The target is ependymin from Carangaria, possibly one domain of it.

Target sequence: MRALVLLACLSVGCLAQRPQKCTSPPLLTGSLSVSTASEKLTAFAKYSYDALGQRIRLRQFGSYNNKTFHLDLLLLYRQGVMYKINYRNQTCCKKPLDVAFHPLAIPQNASLLGQVVLGSSSGPGQGVLVNSWAGELQMRKGKAKYMSTVTEFGCVPVSTLFHTSRSGWVVTSFFNNVIGLLDPGQLIPPAFCKGAQLEAMDGEDPVNFYSLF

Starting binder, a nanobody: EVQLVESGGGLVQPGGSLRLSCAASGVTYPFDFSGWFRQAPGKGREFVATHFKDGDVERTNYADSVKGRFTISRDNAGNSVYLQMNSLRAEDTAVYYCLFKAHDGRGLGRSYKYWGQGTQVTVSS

Computed backbone of the complex, before any changes:
């Protein structure tokens, strides 16, 4: 009996050695960059991500078509609204969300490209083990190719690449990531947003962090 | 080419009801986001109601001035949107426009957005 249990445990251990598809930590704070060549977009953002409450804060600045911009967004998916926040004049634009929340995760149809060490594997604490995944997401107008790299332990995002026929490659790099919310107040609308009425935006927004969710 | 045609406008007495319809033609894919907006003479276009559906996620939003009186709905194919207007008031008098909007799945990239031509709603004795 004990020998059969030991053999079963060893067999399960061998099967569990392959990298598994995973979902990011539900609470993340950090920074990211987004760029596209086809849209002449380069942007940096500080972000707060809460998959439990389906809330994202993005404080962005960047360049689009050689013009600089700043954009401070709070996306509240459960309420179906987003706030465009301007602290300098203490105003808010409140708008209906026109996208659904999608947690940061490796899609179930992904194929493992490989597992590598970032840094050194010559000693403890010298490197970070990461997995790179690739595949395709079905879209209303064709397919989006993707490649995502996450840490083996913790499934923390490192990079995500998406390619669509309309947007080309959209490259997102994640850095300064911390599991948890460093400032939970970032996910609550400021007091001066109280009483903001819903309005719809005209025009298209640049491709940005929330477009990847 | 995609065209949106509103219908169901007209003259109605205060307290009456109207049902607006908006149908999209020339469409090759369903829309996730639809809505109704209105513009009174001398004023800007204002939000009335929106409907969003993507898979199991469904949301409706109403302007405070119409909440409880107006109901937005749409057909299962997502190519028609309706606005049931009850307990109409003089201040509801405006040209009503429908809007359809879609993204390439998960909001990746740009959206497709179309406005209707407008239908007049007049509430008066």
């Amino acid at each position: 009996m004990r020998a059969l249990v030991l053999l079963a445990c060893l067999s399960v251990g061998c099967l569990a050695q392959r990298p598994q598809k995973c979902t990011s930590p539900p609470l993340l704070t950090g920074s990211l960059s987004v760029s596209t060549a086809s849209e002449k977009l380069t942007a940096f953002a500080k972000y707060s991500y809460d998959a439990l409450g389906q809330r994202i804060r993005l404080r962005q600045f960047g360049s689009y078509n050689n013009k600089t911009f700043h954009l401070d967004l709070l996306l509240l998916y459960r309420q179906g609204v987003m706030y465009k926040i301007n602290y300098r004049n203490q105003t808010c634009c409140k708008k209906p969300l026109d996208v659904a929340f999608h947690p940061l995760a490796i899609p179930q149809n992904a194929s493992l490209l490989g597992q590598v060490v970032l840094g050194s594997s010559s000693g403890p604490g010298q490197g970070v083990l990461v997995n790179s995944w690739a595949g395709e997401l079905q879209m209303r107008k064709g397919k989006a190719k993707y490649m995502s790299t996450v840490t083996e332990f913790g499934c923390v995002p490192v990079s995500t690449l998406f390619h669509t026929s309309r947007s080309g490659w959209v490259v997102t790099s994640f850095f300064n990531n911390v599991i948890g919310l460093l400032d939970p107040g970032q996910l609550i609308p400021p007091a001066f947003c109280k009483g903001a009425q819903l309005e719809a935006m005209d025009g298209e927004d640049p491709v940005n962090f929330y477009s990847l969710f | 080419e995609v065209q949106l045609v509103e219908s169901g406008g007209g003259l109605v007495q205060p307290g009456g009801s109207l049902r607006l319809s908006c149908a999209a033609s020339g469409v090759t894919y369903p829309f996730d986001f639809s809505g109704w907006f209105r513009q009174a003479p001398g004023k800007g276009r204002e939000f009335v109601a929106t409907h969003f559906k993507d898979g199991d996620v469904e949301r409706t939003n109403y302007a405070d001035s119409v909440k409880g009186r107006f109901t937005i709905s749409r057909d299962n194919a997502g190519n028609s949107v309706y606005l049931q207007m009850n307990s109409l008031r003089a201040e509801d008098t405006a040209v009503y426009y429908c809007l359809f909007k879609a993204h390439d799945g998960r909001g990746l990239g740009r959206s497709y957005k179309y406005w209707g031509q407008g239908t007049q709603v007049t509430v008066s004795s």

Every structure and every effect described here was computed, with outcomes decided by how a structure prediction model rated the interface and not by any assay. Residues are numbered sequentially along each chain shown, not by an antibody scheme.

The first design carried the edit Phe52→Leu, in CDR2. In the starting design, Phe52 lay against target residues Asp98, Val99 and Ala100. Predicted affinity rose, and Leu52 became part of the working design. The new side chain touched only Val99, while binder Phe37 gained contact with target Met201, and Arg45 formed a salt bridge with target Asp202. The smaller Leu may let the neighbouring framework settle closer, though its own contacts shrank.

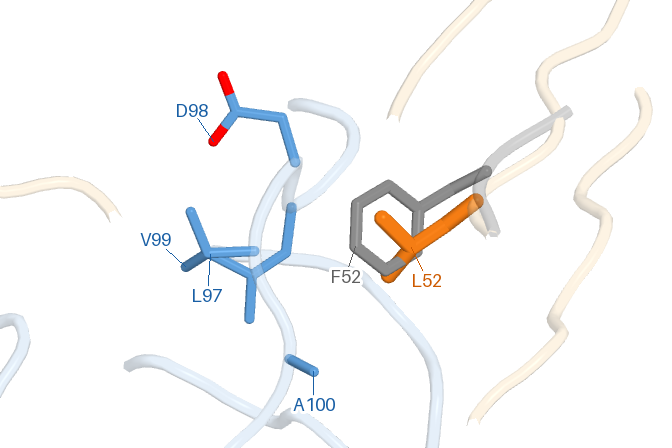
Close-up of Phe52→Leu near target Leu97, Asp98, Val99 and Ala100, with the old side chain in gray, the new one in orange and the target's residues in blue. In every panel, a dashed line is a polar contact in that particular model; some don't hold up in repeat predictions, and the text doesn't count them.

The next design put a charge at the same position: Leu52→Arg. Leu52 had been resting on target Val99. Predicted affinity fell sharply, so Leu52 stayed. The model no longer settled on a reliable placement for the binder, leaving no contacts to interpret. A long, positively charged side chain is probably a poor replacement for a compact greasy one beside Val99.

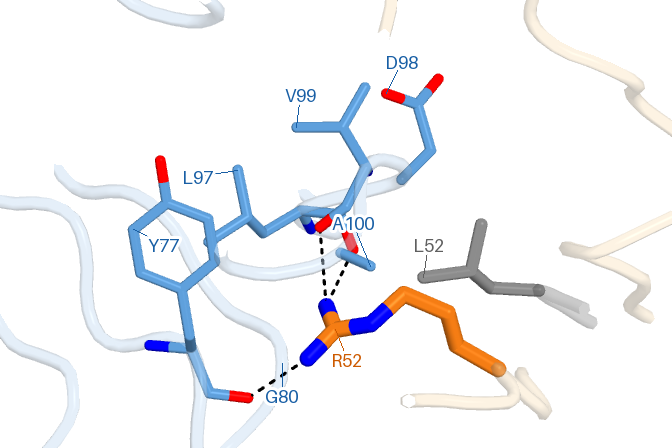
Close-up of Leu52→Arg, with target Tyr77, Gly80, Leu97, Asp98, Val99 and Ala100 drawn.

Three edits came together in the following design: Asp32→Tyr + Gly107→Gln + Lys113→His. In CDR1, Asp32 made a salt bridge with target Arg140. In CDR3, the backbone of Gly107 hydrogen-bonded to target Asn208, while the side chain of Lys113 hydrogen-bonded to the backbone of target Met201 and Gly203 and formed a salt bridge with target Asp205. Predicted affinity dropped by a large margin, and the working design was unchanged. No dependable pose emerged. Giving up charges that faced Arg140 and Asp205 may have contributed, but the three edits cannot be separated.

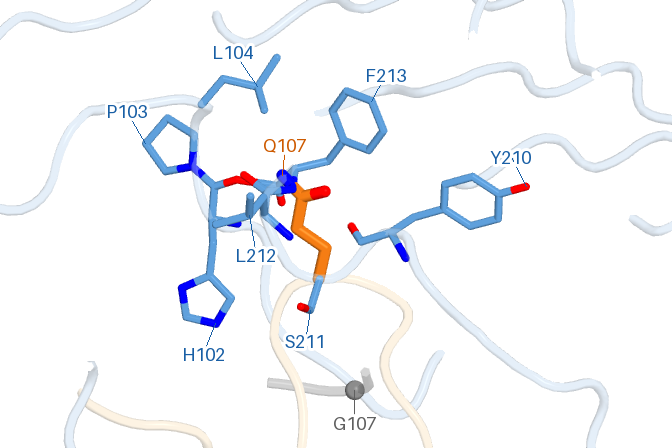
Close-up of Gly107→Gln, the variant laid onto the earlier design's pose, with target His102, Pro103, Leu104, Tyr210, Ser211, Leu212 and Phe213 drawn.

Lys101→Arg, in CDR3, kept the positive charge. Lys101 bridged two target acids, Asp98 and Asp205, and also touched Asp98 and Met201 more broadly. Predicted affinity fell, and Lys101 was retained. Arg101 preserved both salt bridges and the Met201 contact. Elsewhere, Asp104 gained hydrogen bonds to target Ser167, but Arg45 lost its salt bridge with Asp202 and Lys113 lost its own with Asp205. Those distant losses may matter more than anything at position 101 itself.

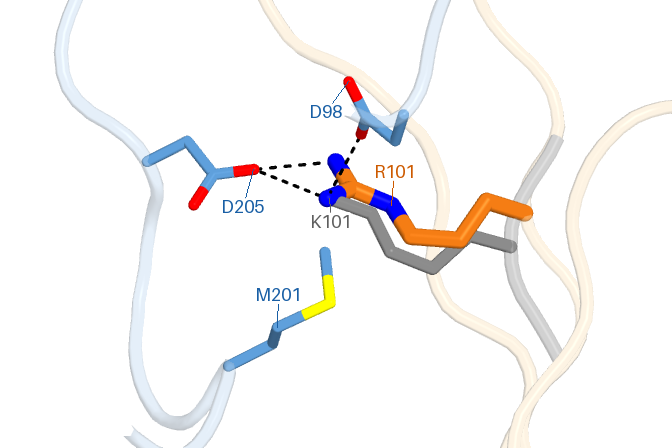
Close-up of Lys101→Arg beside target Asp98, Met201 and Asp205.

The next design combined Thr50→Leu + Arg106→Thr + Leu108→Gln. Thr50, in CDR2, touched target Pro96. In CDR3, Arg106 lay along target His102 and Met139, and Leu108 sat among target Phe162, Val170 and Phe209. Predicted affinity collapsed, so none of the three was carried forward. The interface was no longer modelled with any certainty. Polar Gln is an unlikely match for Leu108's greasy surroundings, though this mixture cannot show which edit did the harm.

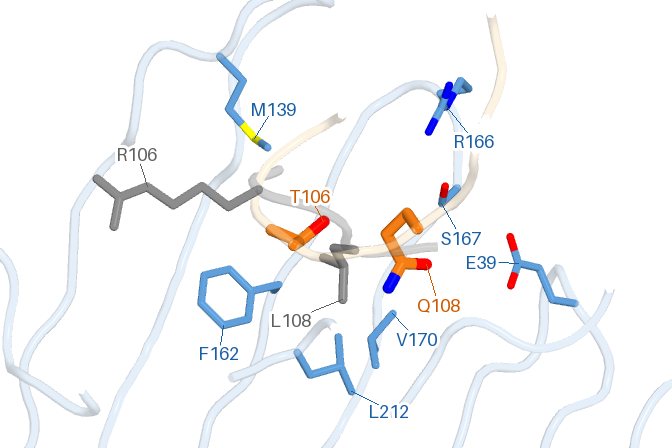
Close-up of Leu108→Gln and Arg106→Thr, with target Glu39, Met139, Phe162, Arg166, Ser167, Val170 and Leu212 drawn.

Attention returned to CDR2 with Leu52→Tyr, where Leu52 again rested on target Val99. Predicted affinity fell by a wide margin, and the working design kept its Leu. The model could not place this binder reliably. Phe, of similar size, had been accommodated here in the starting design, so bulk alone is a poor explanation; the added polar hydroxyl may be what this spot resists.

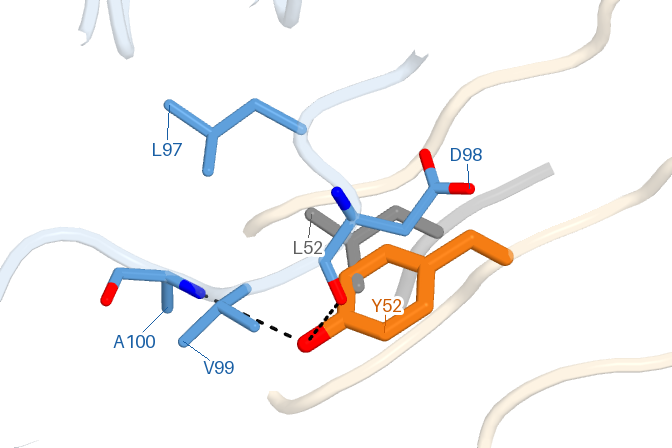
Close-up of Leu52→Tyr facing target Leu97, Asp98, Val99 and Ala100.

Another triple followed: Tyr29→Lys + Gly109→Glu + Tyr112→Val. Tyr29, in CDR1, covered target Arg140 and Lys141. In CDR3, Gly109 paired backbone to backbone with target Asn208, and Tyr112 leaned on target Lys141 and Arg166. Predicted affinity was essentially level, and the edits were not kept. Lys29 hydrogen-bonded to the backbone of target Met139 and still touched Arg140, Glu109 reached Met139 and Arg166, and Val112 had no steady partner on the target. Asp32 also lost its salt bridge with Arg140. New contacts may have offset the lost ones, with no edit singled out.

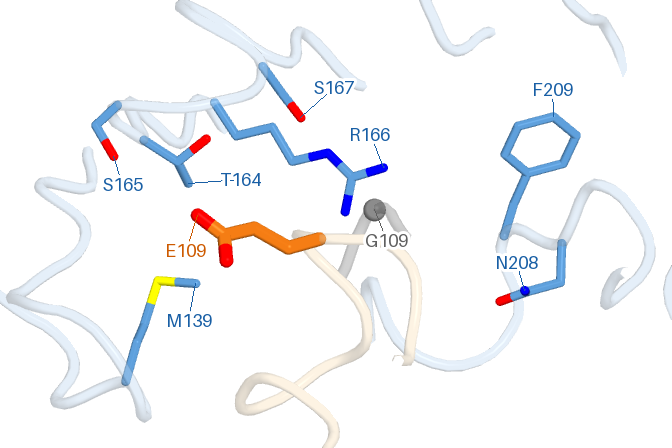
Close-up of Gly109→Glu, with target Met139, Thr164, Ser165, Arg166, Ser167, Asn208 and Phe209 drawn.

Asp54→Glu lengthened an acid in CDR2. Asp54 touched target Ala100 and hydrogen-bonded to target His102. Predicted affinity rose, and Glu54 joined Leu52 in the working design. Glu54 kept both of those interactions and added a hydrogen bond to the backbone of Ala100. The likely benefit is reach: one more carbon, with the same charge.

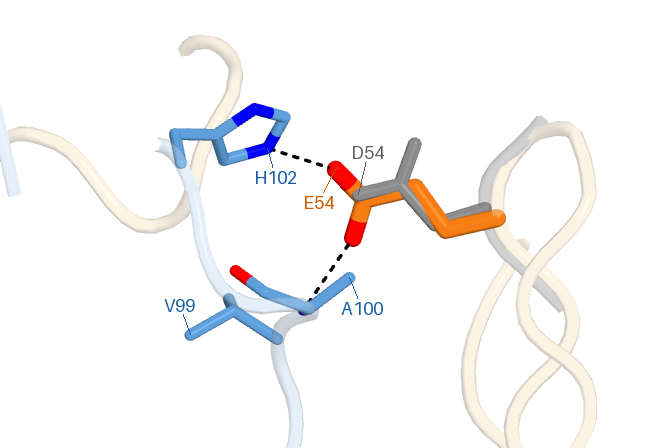
Close-up of Asp54→Glu with target Val99, Ala100 and His102.

Lys101→Arg was then tried again, now alongside Glu54. Lys101 still bridged target Asp98 and Asp205 and touched Met201. Predicted affinity fell once more, and Lys101 stayed. Arg101 held both salt bridges and the Met201 contact, losing only some of the broader contact with Asp98. That is a small change, and the contacts do not really explain the result.

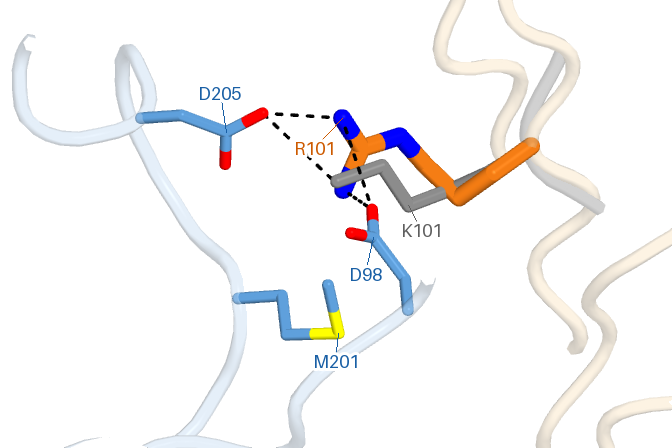
Close-up of Lys101→Arg in the later background, with target Asp98, Met201 and Asp205 drawn.

Leu52→Ile exchanged one greasy side chain for another of equal size. Leu52 now touched target Asp98 and Val99. Predicted affinity fell heavily, and Leu52 was kept. Ile52 held both neighbours and even added Ala100, but Phe33 lost target Pro96, Phe37 lost Ala200, and Arg45 lost its salt bridge with Asp202. Ile branches closer to the backbone, and that difference in shape may have disturbed the surrounding fit.

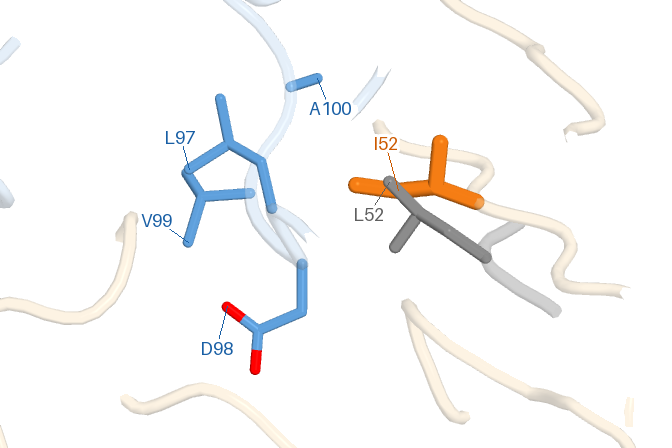
Close-up of Leu52→Ile against target Leu97, Asp98, Val99 and Ala100.

Two positions away, Thr50→Ile was tested by itself. Thr50 touched target Pro96. Predicted affinity fell, and Thr50 remained. Ile50 still met Pro96, and Arg59 gained a hydrogen bond to the backbone of target Leu97. In exchange, Phe33 lost Pro96, and Asn61 lost both its hydrogen bond to the backbone of Gly80 and its contact with Leu198. The bulkier side chain may have pushed its neighbours out of place.

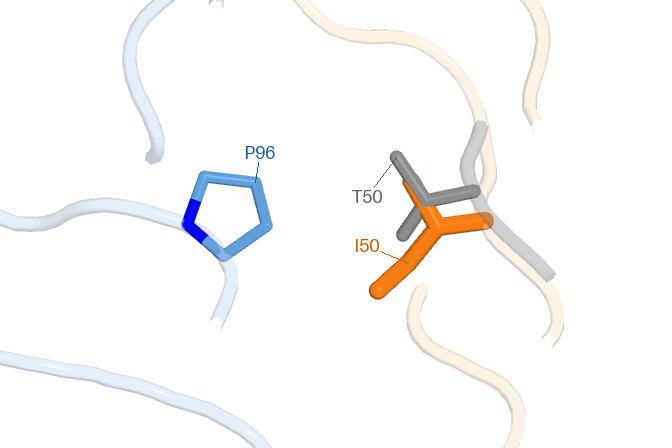
Close-up of Thr50→Ile beside target Pro96.

Asp32→Lys reversed a charge in CDR1. Asp32 formed a salt bridge with target Arg140. Predicted affinity barely moved, so Asp32 was retained. Lys32 had no lasting contact with the target, as might be expected for a positive charge near Arg140. Tyr29 and Ala102 both took up contact with that arginine, which may have compensated.

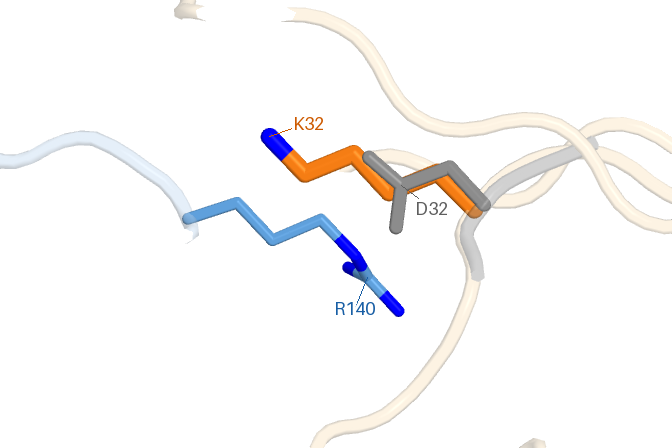
Close-up of Asp32→Lys near target Arg140.

The next design joined Asp32→Ser + Arg106→Tyr + Lys113→Asp. Asp32 held its salt bridge with target Arg140, Arg106 covered target His102 and Leu137, and Lys113 bridged Asp205 while hydrogen-bonding to the backbone of Met201 and Gly203. Predicted affinity fell, leaving the working design as it was. Tyr106 kept its neighbours and added Leu212 and Phe213, but Ser32 only grazed Arg140 and Asp113 made no stable contact. An acid at 113, near the target's own Asp205, is a plausible liability, though its share of the loss is unknown.

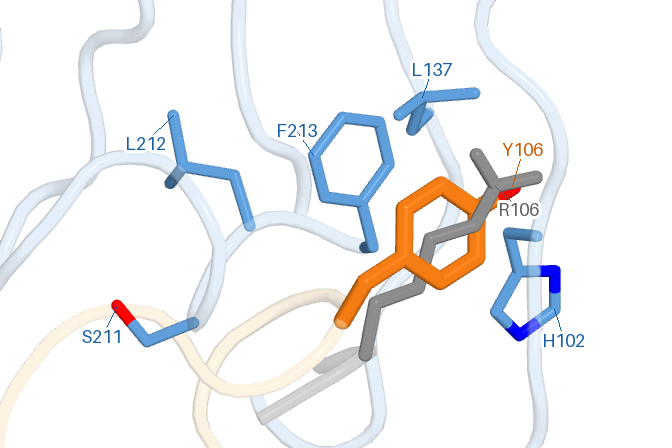
Close-up of Arg106→Tyr, with target His102, Leu137, Ser211, Leu212 and Phe213 drawn.

Asp32→Asn removed the charge with little change in size. Asp32 was again paired with target Arg140. Predicted affinity stayed about where it was, and Asp32 was kept. Asn32 still touched Arg140 and hydrogen-bonded to the backbone of target Asp98, while Tyr29 also gained Arg140. The new hydrogen bond may have made up for the missing salt bridge.

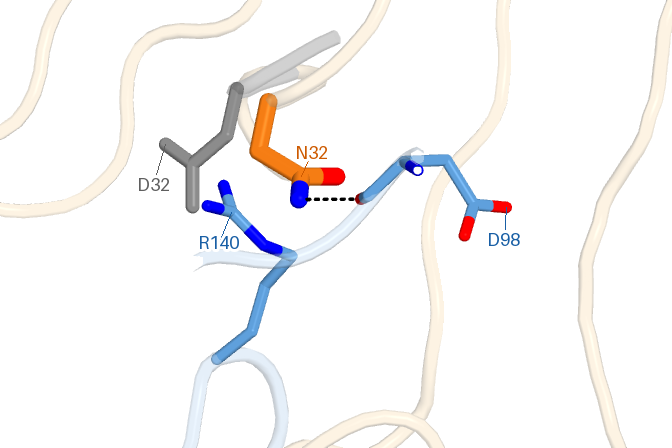
Close-up of Asp32→Asn with target Asp98 and Arg140.

Arg106→Ala cut back a long CDR3 side chain that had covered target His102 and Leu137. Predicted affinity fell, and Arg106 stayed. Ala106 made only marginal contact with Met139, Thr164, Ser167, Val170 and Leu212, and nearby Leu108 lost Phe162. The small side chain probably leaves too much of this surface uncovered.

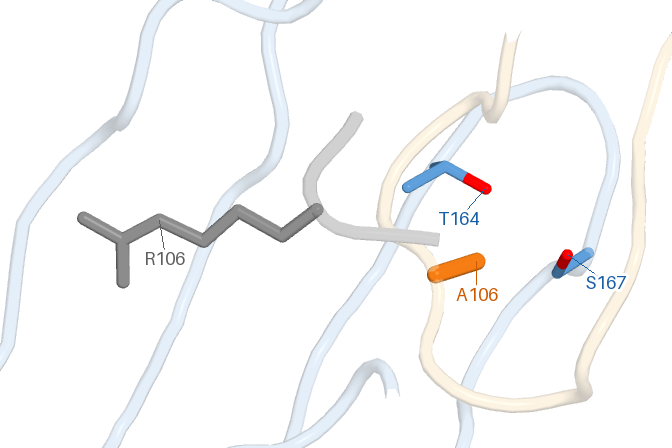
Close-up of Arg106→Ala, the old binder laid onto the new pose, with target Thr164 and Ser167 drawn.

Leu52→Thr brought a smaller, more polar side chain to the position beside target Asp98 and Val99. Predicted affinity fell steeply, and Leu52 held its place. Once more the model gave no trustworthy arrangement of the complex. Thr offers less greasy surface than Leu, which probably suits Val99 less well.

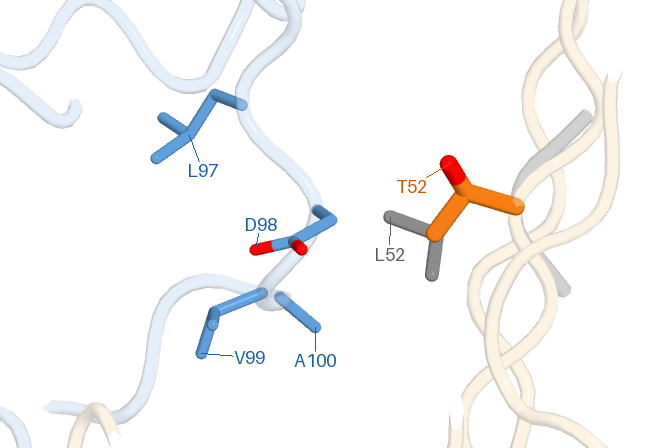
Close-up of Leu52→Thr, with target Leu97, Asp98, Val99 and Ala100 drawn.

The next design combined Tyr29→Phe + Arg59→Val + Lys101→Arg. Tyr29 touched and hydrogen-bonded to target Lys141. Arg59, in CDR2, hydrogen-bonded to the backbone of target Tyr77 and lay on Arg78. Lys101 bridged target Asp98 and Asp205. Predicted affinity rose, and all three edits entered the working design. Phe29 now covered Arg140, Val59 made only light contact with residues 77 to 80, and Arg101 kept both salt bridges. His103 gained a backbone hydrogen bond to Arg140, and Asp104 gained Met139. Since Lys101→Arg alone had lowered the prediction twice, the gain probably depends on the other edits or the combination, but neither Tyr29→Phe nor Arg59→Val was tested separately.

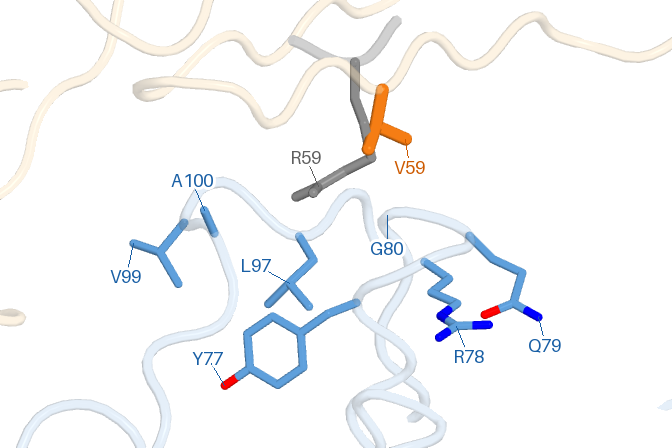
Close-up of Arg59→Val, with target Tyr77, Arg78, Gln79, Gly80, Leu97, Val99 and Ala100 drawn.

That working design was the overall best, with predicted affinity far above the start. It carries Tyr29→Phe + Phe52→Leu + Asp54→Glu + Arg59→Val + Lys101→Arg.

Final binder: EVQLVESGGGLVQPGGSLRLSCAASGVTFPFDFSGWFRQAPGKGREFVATHLKEGDVEVTNYADSVKGRFTISRDNAGNSVYLQMNSLRAEDTAVYYCLFRAHDGRGLGRSYKYWGQGTQVTVSS

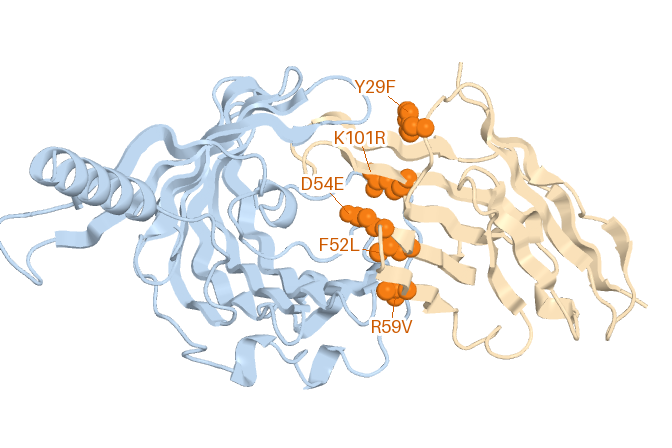
The whole final complex, with the target in pale blue, the binder in pale orange and the side chains that differ from the start shown as orange spheres.

What this target wants, as far as the predictions go, is clearest at position 52, beside target Asp98 and Val99. They favor Leu there: Phe was weaker, and Arg, Tyr, Ile and Thr were all far worse, so greasiness alone is not enough. At 54 they favor an acid, with Glu better than Asp, reaching Ala100 and His102. At 50, facing Pro96, modest Thr was preferred to Ile; Leu failed only in company.

In CDR3, position 101 calls for a positive charge between target Asp98 and Asp205. Lys beat Arg in both single tests, yet the best design has Arg, so that choice seems to depend on context. Position 106 favors a long side chain over Ala, and Arg is the safest choice seen; Tyr and Thr appeared only in losing mixtures. Leu108 sits among greasy target residues, and Lys113 lies near Asp205. Keeping both is sensible, although their replacements were never tested alone.

Position 32 is more forgiving: Asp, Asn and Lys scored alike as single edits, despite Arg140 nearby. Phe29 and Val59 belong to the best combination, but their separate worth is unresolved. The main things to avoid are polar, charged or branched replacements for Leu52, extra bulk at 50 and a shortened side chain at 106.